Antibody Fv design against NrdH-redoxin

NrdH-redoxin is a small bacterial redox protein. The site is a charged helical stretch, together with the loop and strand just before it.

Target sequence: MAVHATLFTTPTCGYCRQAEEYLKRLDIPVKKRDISRDPRALEECQRRSGGSAVPVIVLKGKTIVGFDKARIDRILGIG

Starting heavy and light chains: VH: DVQLVESGGGLVQPGGSRKLSCAASGFTFSDRAMHWVRQAPEKGLEWVAYISTSGNNKYYADTVKGRFTISRDNPKNTLFLQMTSLRSEDTAMYYCARDRYTEENEPYGMDVWGAGTTVTVSS VL: DIQLTQSPASLAVSLGQRVTISCRASESVSEDGDNYLQWYQQKPGQPPKLLIYAASNLESGVPARFSGSGSGTDFSLNIHPVEEDDIAMYFCQQEYSVPYTFGGGTKLEIK

Here is the predicted structure of the unmutated complex.
Amino acid sequence: MAVHATLFTTPTCGYCRQAEEYLKRLDIPVKKRDISRDPRALEECQRRSGGSAVPVIVLKGKTIVGFDKARIDRILGIG
Amino acid sequence: DVQLVESGGGLVQPGGSRKLSCAASGFTFSDRAMHWVRQAPEKGLEWVAYISTSGNNKYYADTVKGRFTISRDNPKNTLFLQMTSLRSEDTAMYYCARDRYTEENEPYGMDVWGAGTTVTVSS
Amino acid sequence: DIQLTQSPASLAVSLGQRVTISCRASESVSEDGDNYLQWYQQKPGQPPKLLIYAASNLESGVPARFSGSGSGTDFSLNIHPVEEDDIAMYFCQQEYSVPYTFGGGTKLEIK
Repeated sequence: MAVHATLFTTPTCGYCRQAEEYLKRLDIPVKKRDISRDPRALEECQRRSGGSAVPVIVLKGKTIVGFDKARIDRILGIG
Repeated sequence: DVQLVESGGGLVQPGGSRKLSCAASGFTFSDRAMHWVRQAPEKGLEWVAYISTSGNNKYYADTVKGRFTISRDNPKNTLFLQMTSLRSEDTAMYYCARDRYTEENEPYGMDVWGAGTTVTVSS
Repeated sequence: DIQLTQSPASLAVSLGQRVTISCRASESVSEDGDNYLQWYQQKPGQPPKLLIYAASNLESGVPARFSGSGSGTDFSLNIHPVEEDDIAMYFCQQEYSVPYTFGGGTKLEIK
């Protein structure tokens, strides 16, 4: 079963880039959704996170607000 | 049956105002984002506005920004377009269209359209 | 804003021939293998009808003689074989970023 992540992002988000780079190092495909350009991405991000901050990561059905490496590792069973 | 029915068009003088309605039936209106799209006589299609499912996020074409307001009443299954400061170039058939996207069926598009209502801004 | 340029603006073909309509975007409307480009058909006196979403997926009820292809900035709608029922305007449309935009349209006539 392939694991992939959705990353809600903006073009100017440094932590979003860090999150993408970390997931890439783990060989996890990342689908980026830019909330500044895509209204559907914005509304979904707001629904999932309860706020407007990025990054927001969806991984194995779980929502991670912010670049929380420890939580990513726990969801993947490597931490 | 999924249906969208626009109303509220007609003749209006330049500088005037008009509010269009779009009545939705046959689907859960509050689960779908909505669009307005217009078409001037013998011309192509122009996207006008988008409203999110909740109504909290609204987007407009530059040609109407500041003059038009999209809104929705989810309990009444109705979409609106409030138009002000109307100009001759706003003369068009106005369509409401349902956004195709859901979290379960992600590709985008406008999958249901009304028959349209005509706004004519007289000289 | 992302501009969409369609070509040709109009064409007339014989029944049974192949038609290819081009749509070029001023910047990419694709990301991570997803294409944010639709095709619509509009017959005289009717509202537009969604034909193809995400560049290549046929909307339910659309005949298999319609197909779409492309990615990035270059997209095509193909009709083969052309039937009389296909007399219409055809529009591409992007939903990669707001404001959403349509191509200028292509008028298809028979003969």

Numbering runs sequentially along each chain. The helix contributes P39, R40, L42, E43, E44, Q46, R47 and R48, the loop R37 and D38, and the strand K31 and R33. Binder residues are marked heavy or light, and all others belong to the target. Every structure and every gain or loss here is a computational estimate, not a measurement. Each candidate is compared with the parent sequence, meaning the best design so far.

The first candidate changes S to D at heavy position 54 and E to S at light position 95. Heavy S54 hydrogen-bonds to E43, and light E95 forms a salt bridge with R40. The result is a large loss of predicted affinity. No reliable pose emerges, plausibly because one mutation sets an acid against E43 while the other takes an acid from R40.

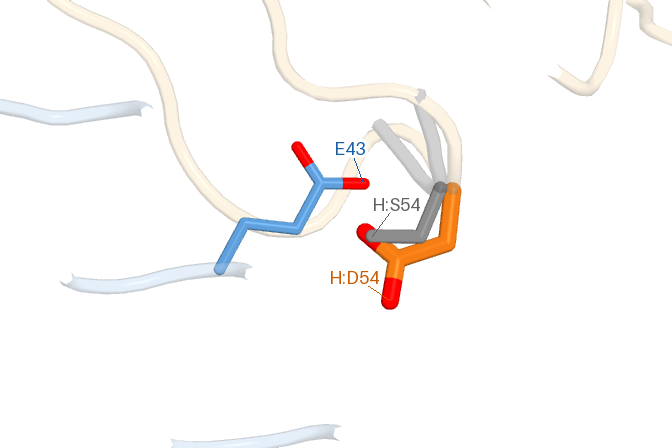
S to D at heavy position 54 beside E43, with the old side chain gray, the new one orange and the target blue. Throughout, dashed lines are the polar contacts of just the one model drawn; some don't hold up in repeat predictions, and the text doesn't count them.

Next come S to R at heavy position 54, Y to W at heavy position 108 and Y to F at light position 36. Heavy S54 bonds to E43, heavy Y108 bonds to R33 and D38 while resting on D38 and R40, and light Y36 grazes K31. Against the parent sequence, this likely loses heavily on binding. Its placement is uncertain. Arginine complements E43 in charge but may be too long here, and tryptophan lacks the bonding hydroxyl.

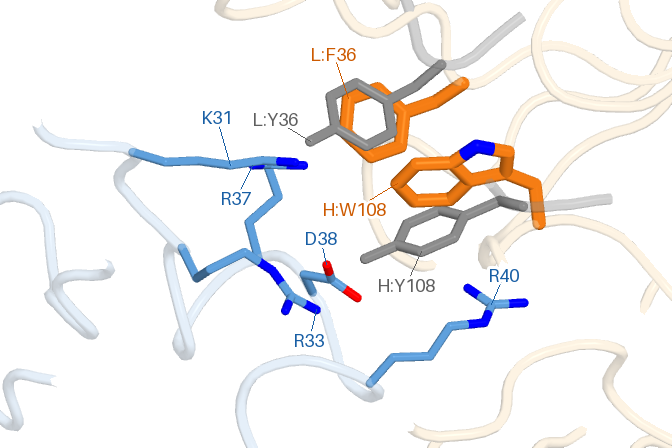
Y to W at heavy position 108 and Y to F at light position 36, with R33, D38, R40 and K31.

Another candidate combines S to H at heavy position 52, Y to E at heavy position 108 and E to D at light position 31. Heavy S52 lies against E43, heavy Y108 spans R33, D38 and R40, and light E31 has no stable contact. With these mutations, affinity will probably fall sharply. The model cannot settle on a pose. Glutamate may be repelled by D38, and histidine may crowd E43.

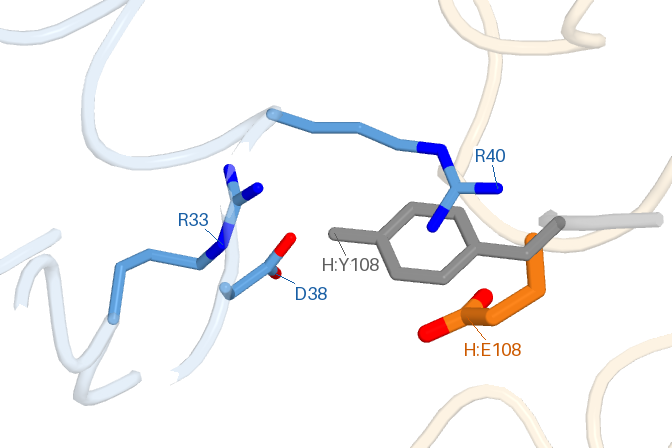
Y to E at heavy position 108, near R33, D38 and R40.

Y to M at heavy position 59, which rests on P39, is paired with Y to H at light position 36, which brushes K31. Predicted affinity drops. Methionine still meets P39, but histidine makes no lasting contact. Around E43, heavy S52 and N57 gain hydrogen bonds while heavy T53 loses its packing and backbone bond. A flat ring may suit proline better than a flexible chain does.

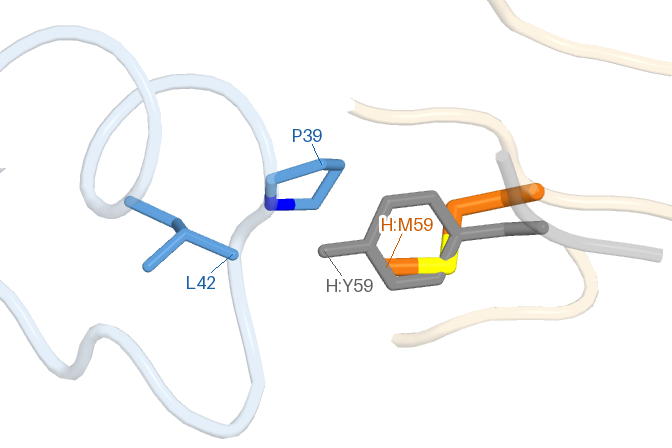
Y to M at heavy position 59, with P39 and L42.

The next mutations are T to F at heavy position 53, V to I at light position 98 and Y to F at light position 100. Heavy T53 bonds to E43, both light residues touch P39, and light Y100 also bonds to R40. The candidate likely binds far more weakly than the parent sequence. It has no dependable pose, perhaps because each phenylalanine removes a hydroxyl that served a charged partner.

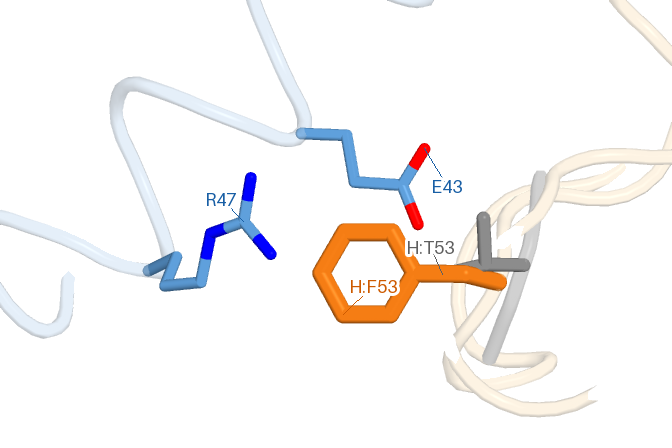
T to F at heavy position 53, near E43 and R47.

An all-light-chain candidate changes Y to G at position 36, E to P at position 95 and S to T at position 97. The old residues graze K31, pair with R40 and lie against R37, respectively. Affinity will probably decrease. Glycine makes no stable contact, threonine stays on R37, and proline bonds to R40 through its backbone. New packing by heavy D99 on R40 and light D32 on K32 apparently does not repay the lost salt bridge.

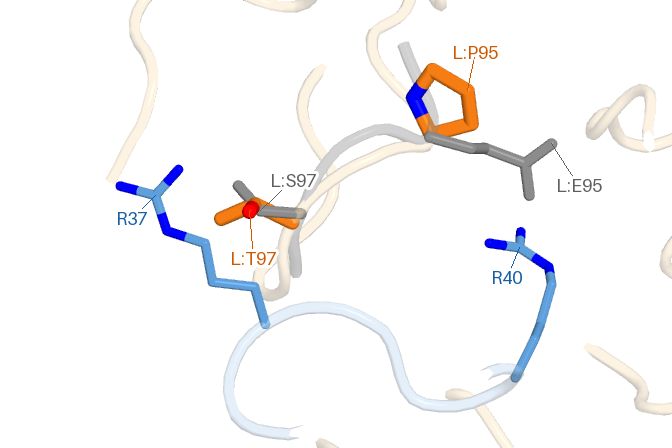
S to T at light position 97 and E to P at light position 95, with R37 and R40.

Y to G at heavy position 101 comes with D to N at light position 34 and S to R at light position 97. Heavy Y101 bonds to R33 and E44 and covers R40, light D34 pairs with K31, and light S97 touches R37. The predicted loss of affinity is large. No trustworthy pose remains. Glycine strips a ring from R40, and the added arginine may repel R37.

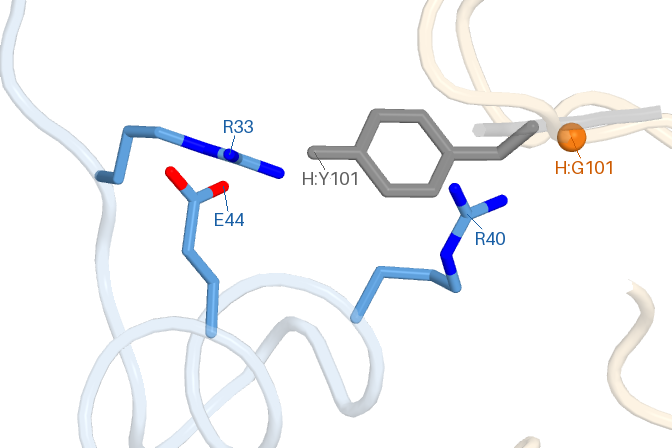
Y to G at heavy position 101, with R33, R40 and E44.

The following candidate changes N to D at heavy position 57, which bonds to Q46, and S to T at light position 97, beside R37. It likely beats the parent sequence on binding, and both mutations carry forward. Aspartate only skims L42 and Q46, and threonine only skims R37. Heavy S52 loses its packing on E43, as do light V98 and Y100 on P39. These thinner contacts do not explain the gain.

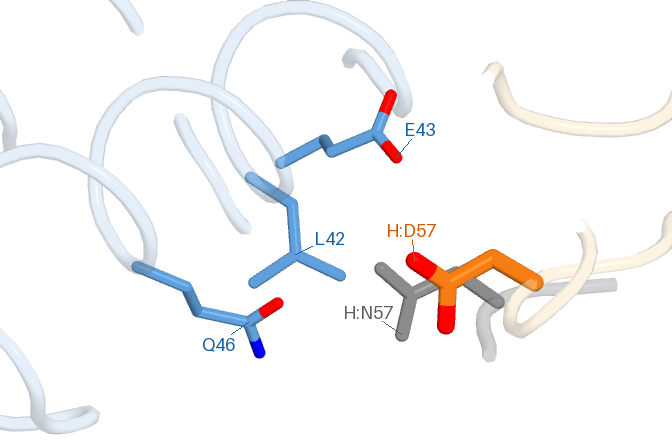
N to D at heavy position 57, with L42, E43 and Q46.

Three heavy-chain mutations follow: N to R at position 56, D back to N at position 57 and R to L at position 100. Of the old residues, only heavy D57 reaches the target, lightly touching L42 and Q46. Affinity will probably increase, so this becomes the parent sequence. Heavy R56 forms a salt bridge with E43 and lies along Q46, heavy N57 bonds to both and packs on L42, and heavy L100 makes no stable contact. Heavy S52 engages E43 more closely and light V98 returns to P39, while heavy T53 loosens and heavy Y108 lets go of R33. Replacing an acid near E43 with a donor, next to a new positive charge, plausibly drives the gain.

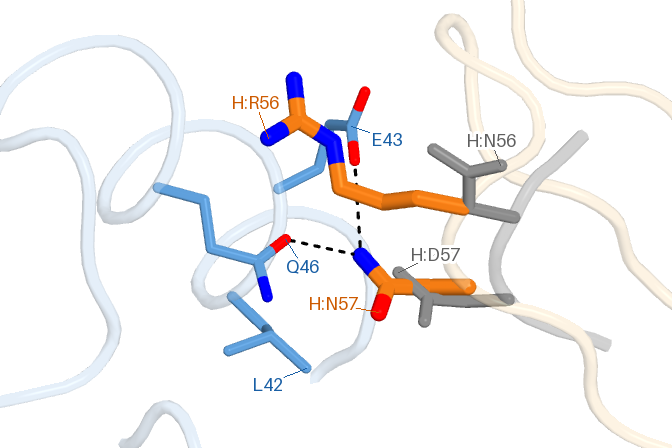
D to N at heavy position 57 and N to R at heavy position 56, with L42, E43 and Q46.

Also in the heavy chain, one candidate takes T to A at position 53, Y to Q at position 101 and Y to K at position 108. The threonine bonds to E43. Both tyrosines pack on R40, with heavy Y101 bonding to R33 and E44 and heavy Y108 to D38. Predicted affinity falls steeply. The pose is unresolved, suggesting that flexible polar chains cannot replace these rings, though the lost threonine bond may contribute.

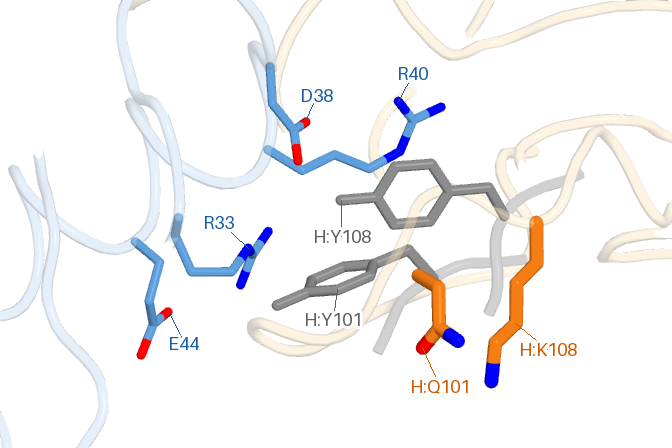
Y to Q at heavy position 101 and Y to K at heavy position 108, with R33, D38, R40 and E44.

The same tyrosines flanking R40 are then changed on their own, Y to D at heavy position 101 and Y to S at heavy position 108. Against the parent sequence, this likely loses by a wide margin. Again no pose is convincing. At least one ring appears necessary, or else aspartate is poorly tolerated near E44.

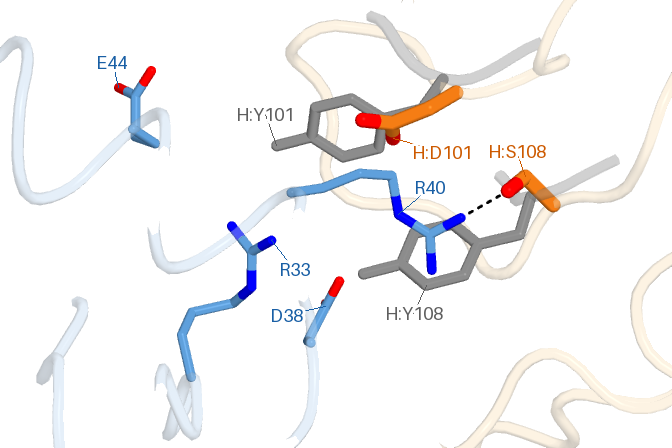
Y to D at heavy position 101 and Y to S at heavy position 108, with R33, D38, R40 and E44.

Next are P to Y at heavy position 107 and D to T at light position 34. Neither old residue holds a stable contact in the current parent sequence. Affinity will probably rise, and both mutations are kept. The new residues make no stable contact either, but heavy Y50 gains packing on R40 and light Y36 bonds to R37, while light V98 leaves P39. The benefit may be indirect, through the shape of the loops.

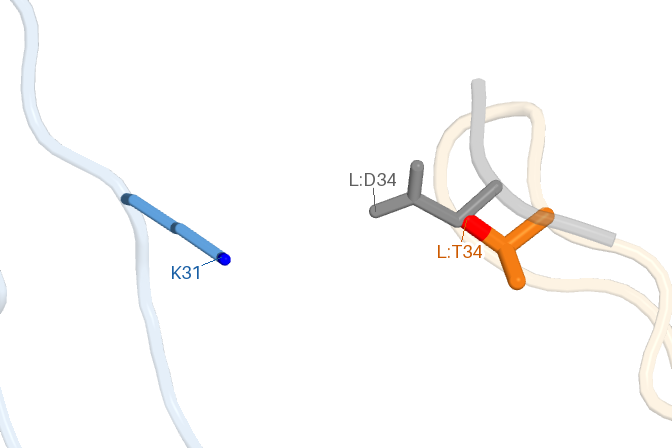
D to T at light position 34, near K31.

Y to G at heavy position 50 is combined with E to D at heavy position 103. Heavy Y50 covers P39 and R40, and heavy E103 pairs with R47 while lying close to the like-charged E44. This gives a large loss of predicted affinity. The binder has no well-defined placement. Glycine probably leaves a gap, and the shorter acid may fall short of R47.

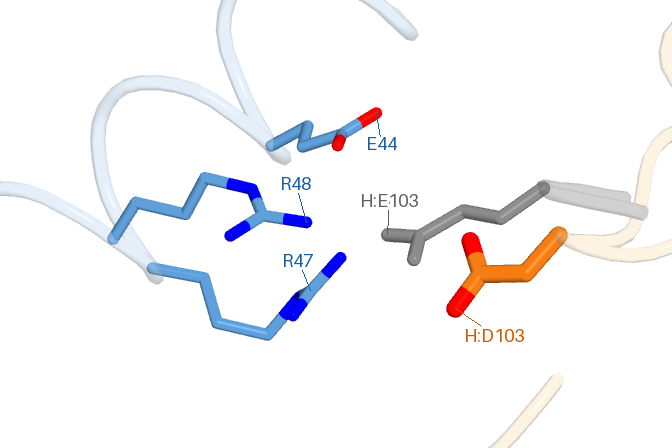
E to D at heavy position 103, with E44, R47 and R48.

R to L at heavy position 56 and D to Q at heavy position 99 replace residues that form salt bridges with E43 and R40, respectively. The candidate likely trails the parent sequence badly on binding. No firm pose is found, consistent with losing charge pairing at both places.

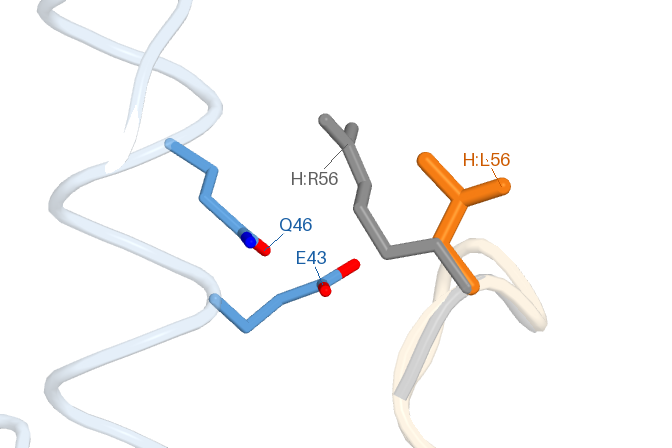
R to L at heavy position 56, laid onto the earlier design's pose, with E43 and Q46.

Another set is R to N at heavy position 56, T to D at light position 34 and Y to A at light position 100. Heavy R56 engages E43 and Q46, light T34 has no stable partner, and light Y100 bonds to R40. Affinity will probably decrease greatly. The pose shifts and none of the new residues holds the target. Heavy Y50 also slips off R40, and light Y36 off R37. Earlier parent sequences bound in the models with heavy N56 and light D34, which casts suspicion on the missing tyrosine.

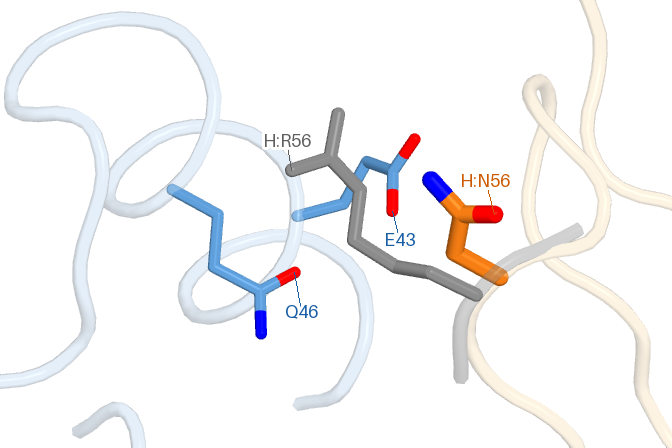
R to N at heavy position 56, with E43 and Q46.

R to N at heavy position 56 and T to D at light position 34 recur, now with Y to L at light position 100, again replacing the tyrosine bonded to R40. Predicted affinity is far lower. This time there is no credible pose, so greasy bulk appears to be no remedy for the lost ring and hydroxyl.

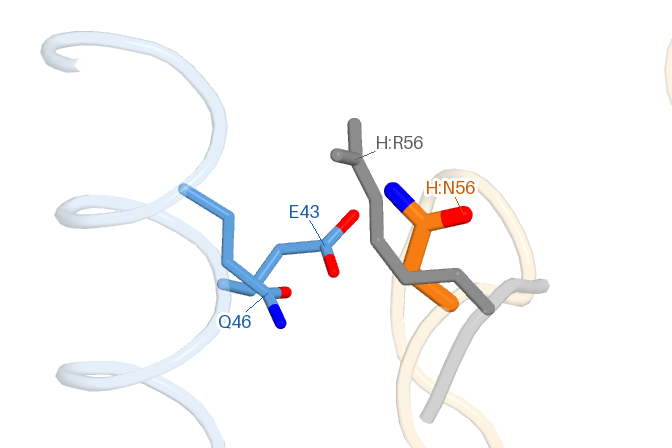
R to N at heavy position 56, overlaid on the earlier design's pose, with E43 and Q46.

A heavy-chain candidate changes Y to W at position 50, R to T at position 56 and Y to R at position 59. Both tyrosines rest on P39, heavy Y50 also covers R40, and heavy R56 engages E43 and Q46. Against the parent sequence, it likely loses heavily on binding. Tryptophan and the new arginine keep contact with P39, but tryptophan misses R40 and threonine only brushes Q46. Light Y36 releases R37. A new salt bridge from heavy E106 to R33 seems insufficient compensation.

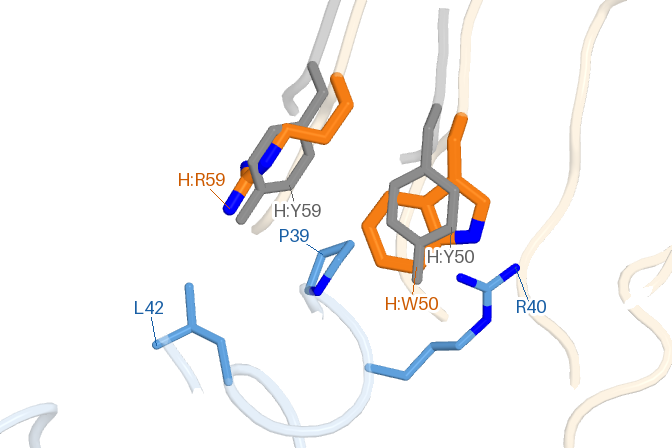
Y to W at heavy position 50 and Y to R at heavy position 59, with P39, R40 and L42.

The best design is therefore the parent sequence carrying N to R at heavy position 56, R to L at heavy position 100, P to Y at heavy position 107, D to T at light position 34 and S to T at light position 97. It is predicted to bind far better than the starting design, with a confidently modelled interface.

Final heavy and light chains: VH: DVQLVESGGGLVQPGGSRKLSCAASGFTFSDRAMHWVRQAPEKGLEWVAYISTSGRNKYYADTVKGRFTISRDNPKNTLFLQMTSLRSEDTAMYYCARDLYTEENEYYGMDVWGAGTTVTVSS VL: DIQLTQSPASLAVSLGQRVTISCRASESVSEDGTNYLQWYQQKPGQPPKLLIYAASNLESGVPARFSGSGSGTDFSLNIHPVEEDDIAMYFCQQEYTVPYTFGGGTKLEIK

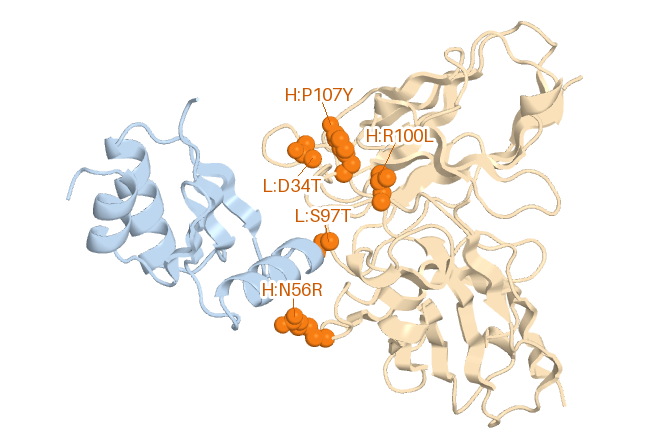
The final complex, with the target pale blue, the binder pale orange and side chains that differ from the start as orange spheres.

The predictions favor a binder built around R40 and E43, although no mutation was tried alone. R40 is best served by acids at heavy 99 and light 95, tyrosine rings at heavy 50, 101 and 108, and a tyrosine hydroxyl at light 100. Heavy Y50 and Y59 cover the neighboring P39. E43 suits small hydroxyl side chains at heavy 52 to 54, arginine at heavy 56 and asparagine at heavy 57, the last two also reaching Q46. At the edges, the final model pairs heavy E103 with R47, heavy E106 with K31 and light E31 with R37, which light Y36 and Y96 also hold. The predictions argue against replacing the tyrosines around R40, neutralizing its acidic partners, or putting bulk or negative charge into heavy 52 to 54.